Mutations in a minibinder directed at a bacterial MORN repeat protein

Sequence of the target, a bacterial MORN repeat protein: MVDLHDSHGKHIANFVNGQLYDIHGRNIGHYLPDKGIFIDMHGRYLGEIVNGKRLLYKNNSPYKSICYGSYGNCGNIGSYGNYGNIGSCFYAGYLDVKI

Sequence of the starting minibinder: SERSSPAYKKLSPAGKRAVDLGDEIFAIYDRSPAADRLSKKAAARIYAKHSRRLRELEAIARRNPAEFRRSRKARISLLMSRAVERALKKRIAQ

All structures and binding effects described here were predicted by computation rather than measured.

1. Mutating binder isoleucine 76, in helix 5, to glutamine decreased predicted affinity. Neither the starting design nor this candidate could be placed reliably on the target, so no contact could account for the difference.

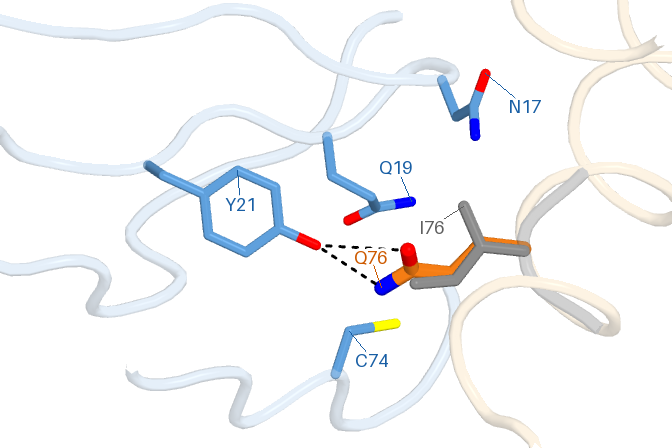
Binder isoleucine 76 (gray) to glutamine (orange), with target Asn17, Gln19, Tyr21 and Cys74 (blue). Dashes in these pictures mark polar contacts in a single prediction; the description keeps to bonds found in a majority of the models.

2. Phenylalanine 26 to tryptophan in helix 2, aspartate 36 to proline in a loop and alanine 83 to serine in helix 5 were together predicted to be damaging. The binding mode remained uncertain, and the loss could not be assigned to any one mutation.

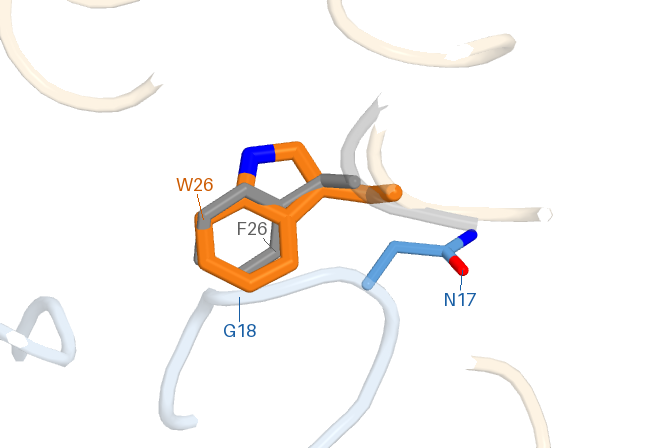
Phenylalanine 26 to tryptophan, with target Asn17 and Gly18 and the parent overlaid on the candidate's pose.

3. With aspartate 36 to glutamate, predicted affinity decreased. The mutation lengthened the loop side chain and kept its charge, but there was no dependable model of the complex to explain the result.

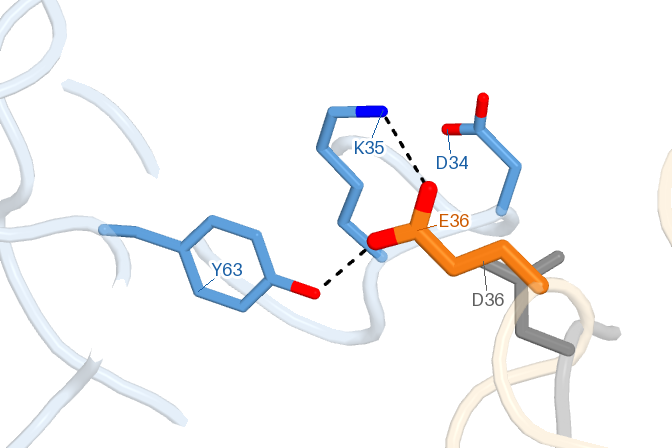
Aspartate 36 to glutamate, with target Asp34, Lys35 and Tyr63.

4. A candidate combining aspartate 30 to serine in helix 2 with arginine 37 to valine in the following loop had decreased predicted affinity. Each mutation removed a charge, but whether either charge met the target was unresolved.

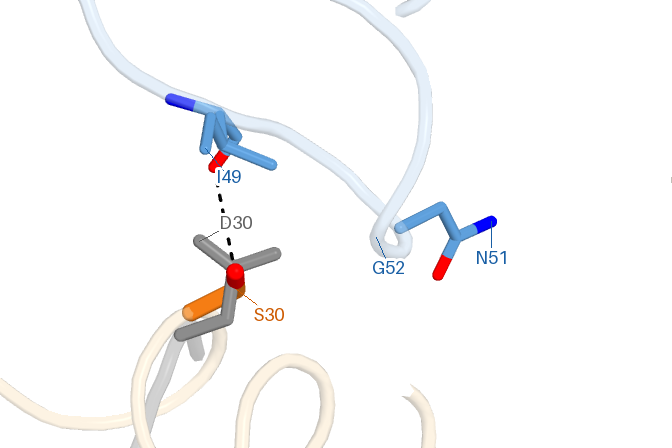
Aspartate 30 to serine, with target Ile49, Asn51 and Gly52 and the parent overlaid on the candidate's pose.

5. Phenylalanine 26 to tyrosine was predicted to be damaging. With a hydroxyl added to the ring, the binder still lacked a well-defined position on the target, and the starting design remained the parent sequence.

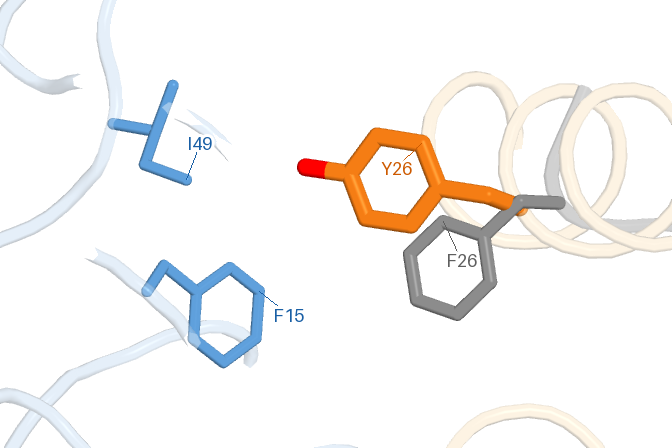
Phenylalanine 26 to tyrosine, with target Phe15 and Ile49 and the binders superposed.

6. Phenylalanine 26 to tryptophan, alanine 66 to serine in helix 4 and alanine 83 to serine together greatly increased predicted affinity. The complex could now be modelled with confidence. Binder Trp26 lay against target Phe15, Asn17, Gly18, Tyr31 and Pro33, where aromatic rings and exposed loop backbone plausibly suited a broad indole. Binder Ser83 touched target Pro33, while Ser66 had no consistent partner on the target. No mutation could be credited alone: candidate 2 had also carried Trp26 and Ser83, so their value apparently depended on position 36, position 66 or both. This candidate became the parent sequence.

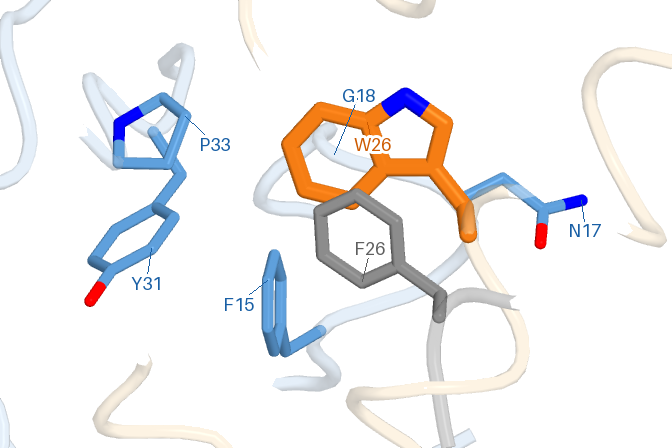
Phenylalanine 26 to tryptophan, with target Phe15, Asn17, Gly18, Tyr31 and Pro33.

7. Binder proline 33 to alanine in helix 2, paired with arginine 72 to proline in helix 5, was predicted to be advantageous. Binder Pro33 had contacted target Phe15 and Ile49 and formed a backbone hydrogen bond to target Tyr31, whereas Ala33 made no lasting contact. Binder Pro72 kept the arginine's packing against target Gly72 and Asn73 but lost its hydrogen bond to the Asn73 backbone. The binder also shifted. Its Lys73 reached target Cys74, and its Arg75 settled against target Tyr71, hydrogen bonding to that residue's backbone. Meanwhile, binder Asp23 left target Asn17, and binder Tyr29 left target Phe15 and Tyr31. Closer engagement of helix 5 may have outweighed the losses along helix 2, although the mutations were not tested separately. Both were carried forward.

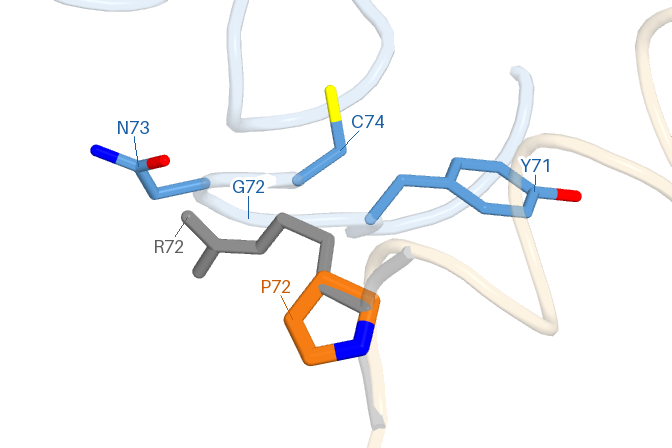
Arginine 72 to proline, with target Tyr71, Gly72, Asn73 and Cys74 and the binders superposed.

8. When serine 83 to valine was combined with lysine 90 to tyrosine, both in helix 5, predicted affinity decreased sharply. In the parent sequence, Ser83 rested against target Leu32 and hydrogen bonded to both the backbone and side chain of target Asp34, whose backbone also bonded to binder Lys90. The candidate no longer had a reliable binding mode. Valine lacks a hydroxyl and tyrosine lacks lysine's flexible amine, so disrupted bonding around Asp34 was a likely cause, to which either mutation could have contributed.

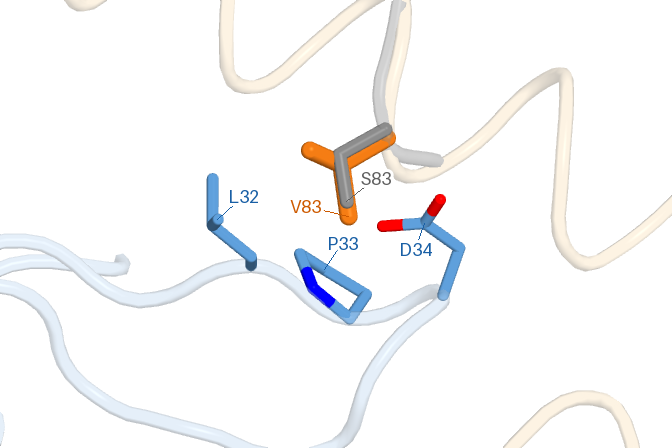
Serine 83 to valine, with target Leu32, Pro33 and Asp34 and the candidate overlaid on the parent's pose.

9. Histidine 50 to threonine, in helix 3, increased predicted affinity. Neither residue consistently touched the target. Elsewhere, the hydrogen bond from binder Arg75 moved from the backbone of target Tyr71 to that of Ser70, and binder Pro72 lost contact with target Asn73. These small rearrangements did not clearly explain the gain. Thr50 entered the parent sequence.

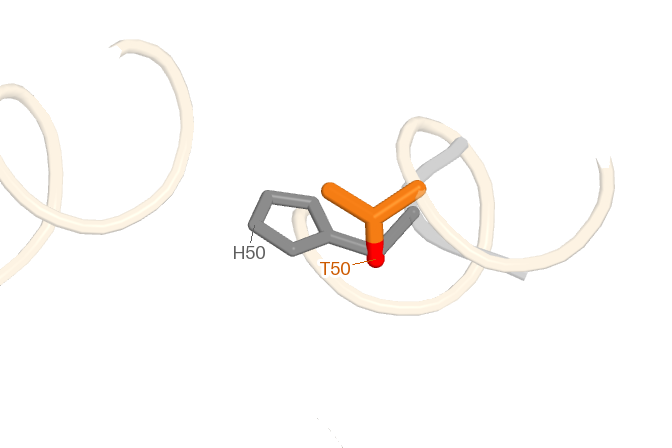
Histidine 50 to threonine, with no target residue near enough to be shown.

10. Binder alanine 34 to proline, in helix 2, was predicted to be tolerated, with essentially no change in affinity. The position had no persistent target contact before or after mutation, consistent with a neutral result. The parent sequence kept alanine.

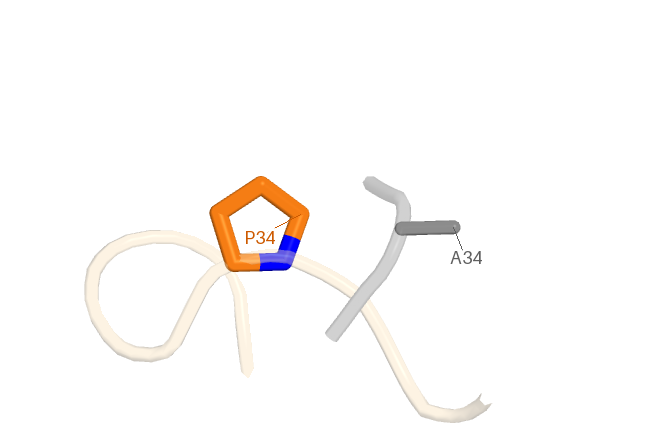
Alanine 34 to proline, with the binders superposed and no target residue near enough to be shown.

11. Serine 83 to phenylalanine was predicted to be severely damaging. The hydroxyl that had bonded to target Asp34 gave way to a bulky ring, and the binder could no longer be positioned with confidence. This single mutation isolated the importance of position 83. Together with candidate 8, it suggested that the space beside target Leu32 and Asp34 suited a small hydrogen bond donor better than a hydrophobic group.

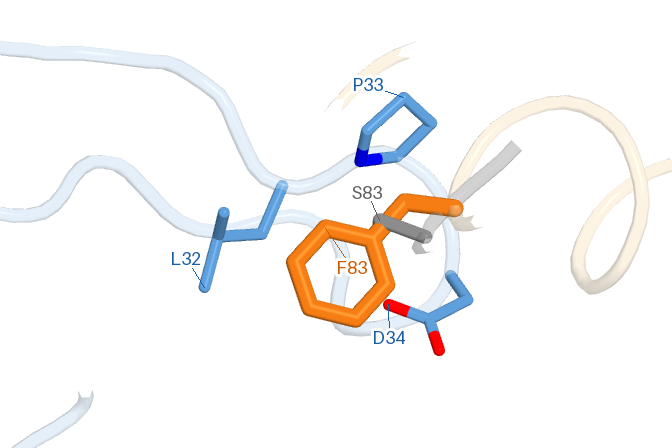
Serine 83 to phenylalanine, with target Leu32, Pro33 and Asp34.

12. Changing arginine 75 to histidine in helix 5 decreased predicted affinity. The histidine still lay against target Tyr71, but the hydrogen bond to the backbone of target Ser70 was gone. Arginine's length probably let it cover the tyrosine and reach the loop backbone at once, which the shorter histidine did not achieve. Arg75 was retained.

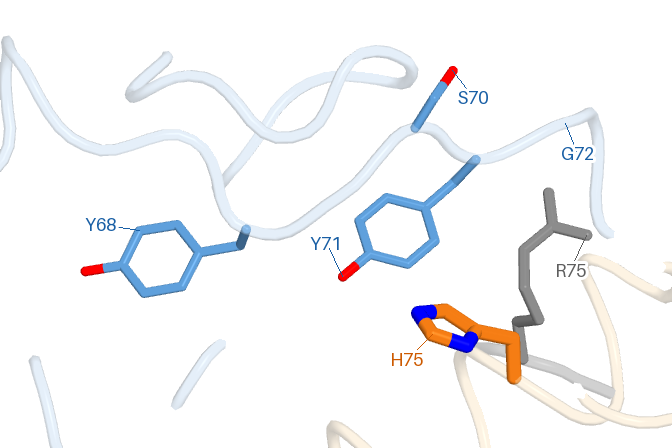
Arginine 75 to histidine, with target Tyr68, Ser70, Tyr71 and Gly72.

13. For leucine 79 to alanine with serine 83 to aspartate, both in helix 5, predicted affinity decreased. Binder Leu79 had spanned target Leu32 and Tyr71, whereas alanine reached only Tyr71. Binder Asp83 gave up the serine's interactions with target Leu32 and Asp34, instead touching target Pro33 and hydrogen bonding to Tyr71. As the binder moved, its Asp23, Ile76 and Met80 met target Asn17, Gly72 and Gln19, respectively. However, binder Pro72 left target Tyr71 and Gly72, and binder Arg75 lost its bond to target Ser70. Reduced hydrophobic packing and repulsion between binder Asp83 and target Asp34 were both plausible causes. Neither mutation was kept.

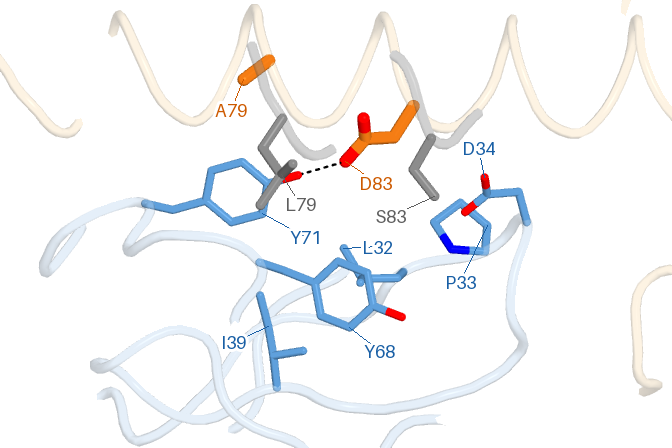
Leucine 79 to alanine and serine 83 to aspartate, with target Leu32, Pro33, Asp34, Ile39, Tyr68 and Tyr71.

14. Aspartate 36 to proline, this time alone, was predicted to be advantageous. The loop position made no sustained target contact in either form. Binder Pro72 regained target Asn73, and the hydrogen bond from binder Arg75 returned from the backbone of target Ser70 to that of Tyr71. Proline may have stiffened the loop, but the contacts did not establish a cause. Its earlier appearance in candidate 2 showed that a damaging combination can contain a mutation useful in another background. Pro36 was carried forward.

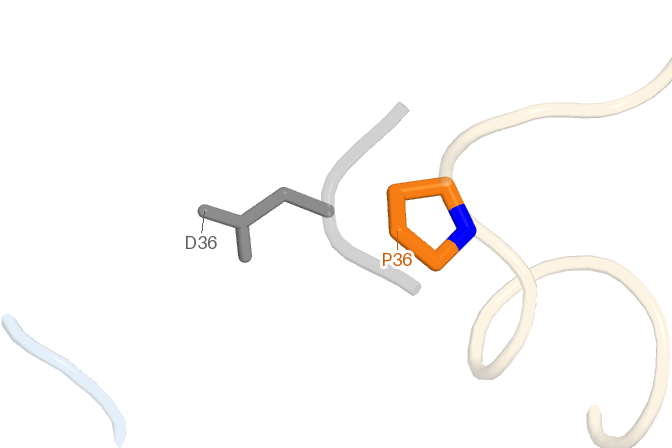
Aspartate 36 to proline, with the binders superposed and no target residue near enough to be shown.

15. Isoleucine 76 to leucine together with leucine 79 to arginine decreased predicted affinity. Binder Ile76 had fitted against target His30, Tyr71 and Cys74, and leucine kept only His30 and Cys74. Binder Arg79 retained target Leu32, packed against and hydrogen bonded to His30, and bonded to the Tyr68 backbone, but it too lost Tyr71. Binder Met80 gained target His30, while binder Pro72 left target Asn73 and binder Arg75 lost its bond to Tyr71. The new polar interactions apparently did not compensate for the loss of contact around target Tyr71. The parent sequence was unchanged.

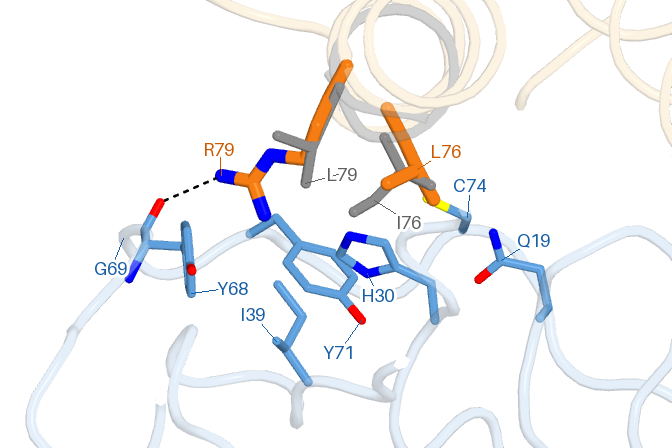
Isoleucine 76 to leucine and leucine 79 to arginine, with target residues including His30, Tyr68, Tyr71 and Cys74.

16. Lysine 73 to glutamine, in helix 5, left predicted affinity about the same. The lysine had contacted target Cys74 and hydrogen bonded to its backbone, whereas glutamine only grazed target Asn73. Binder Arg75 switched from the backbone of target Tyr71 to that of Ser70, and binder Pro72 lost target Asn73. The lysine's contacts therefore seemed dispensable, although the mutation was not adopted.

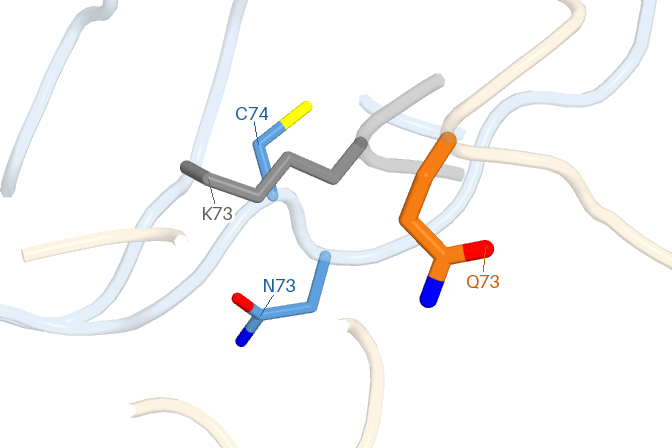
Lysine 73 to glutamine, with target Asn73 and Cys74.

Candidate 14 was the best design overall, with a confidently modelled interface and far higher predicted affinity than the starting design. It differed from the start by Trp26, Ala33, Pro36, Thr50, Ser66, Pro72 and Ser83.

Final sequence: SERSSPAYKKLSPAGKRAVDLGDEIWAIYDRSAAAPRLSKKAAARIYAKTSRRLRELEAIARRNPSEFRRSPKARISLLMSRSVERALKKRIAQ

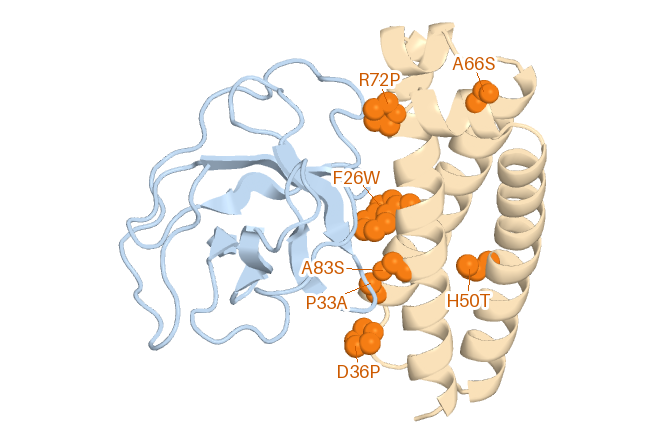
The final complex, with the target in pale blue, the binder in pale orange and side chains that differ from the start as orange spheres.

Overall, the predictions favored an interface carried by binder helix 5 and supported by helix 2. In helix 2, the large aromatic Trp26 covered target Phe15, Asn17, Gly18 and Tyr31, and binder Tyr29 met target Pro33. In helix 5, the preferred arrangement surrounded target Tyr71 with proline at 72, the aliphatic Ile76 and Leu79, and a long hydrogen bond donor, arginine, at 75. Of these, only Arg75 was tested alone. Position 83 favored a small donor, serine, facing target Asp34. That aspartate also formed a salt bridge with binder Arg86, despite the like charge of nearby target Lys35, and a backbone hydrogen bond with binder Lys90, while binder Val84 and Ala87 covered target Pro33. Away from the interface, threonine at 50 and proline at 36 were favored.

The predictions argued most strongly against a bulky or hydrophobic residue at binder position 83. They also disfavored the shorter histidine at 75, aspartate at 83 combined with alanine at 79, and trading the packing around target Tyr71 for additional polar contacts.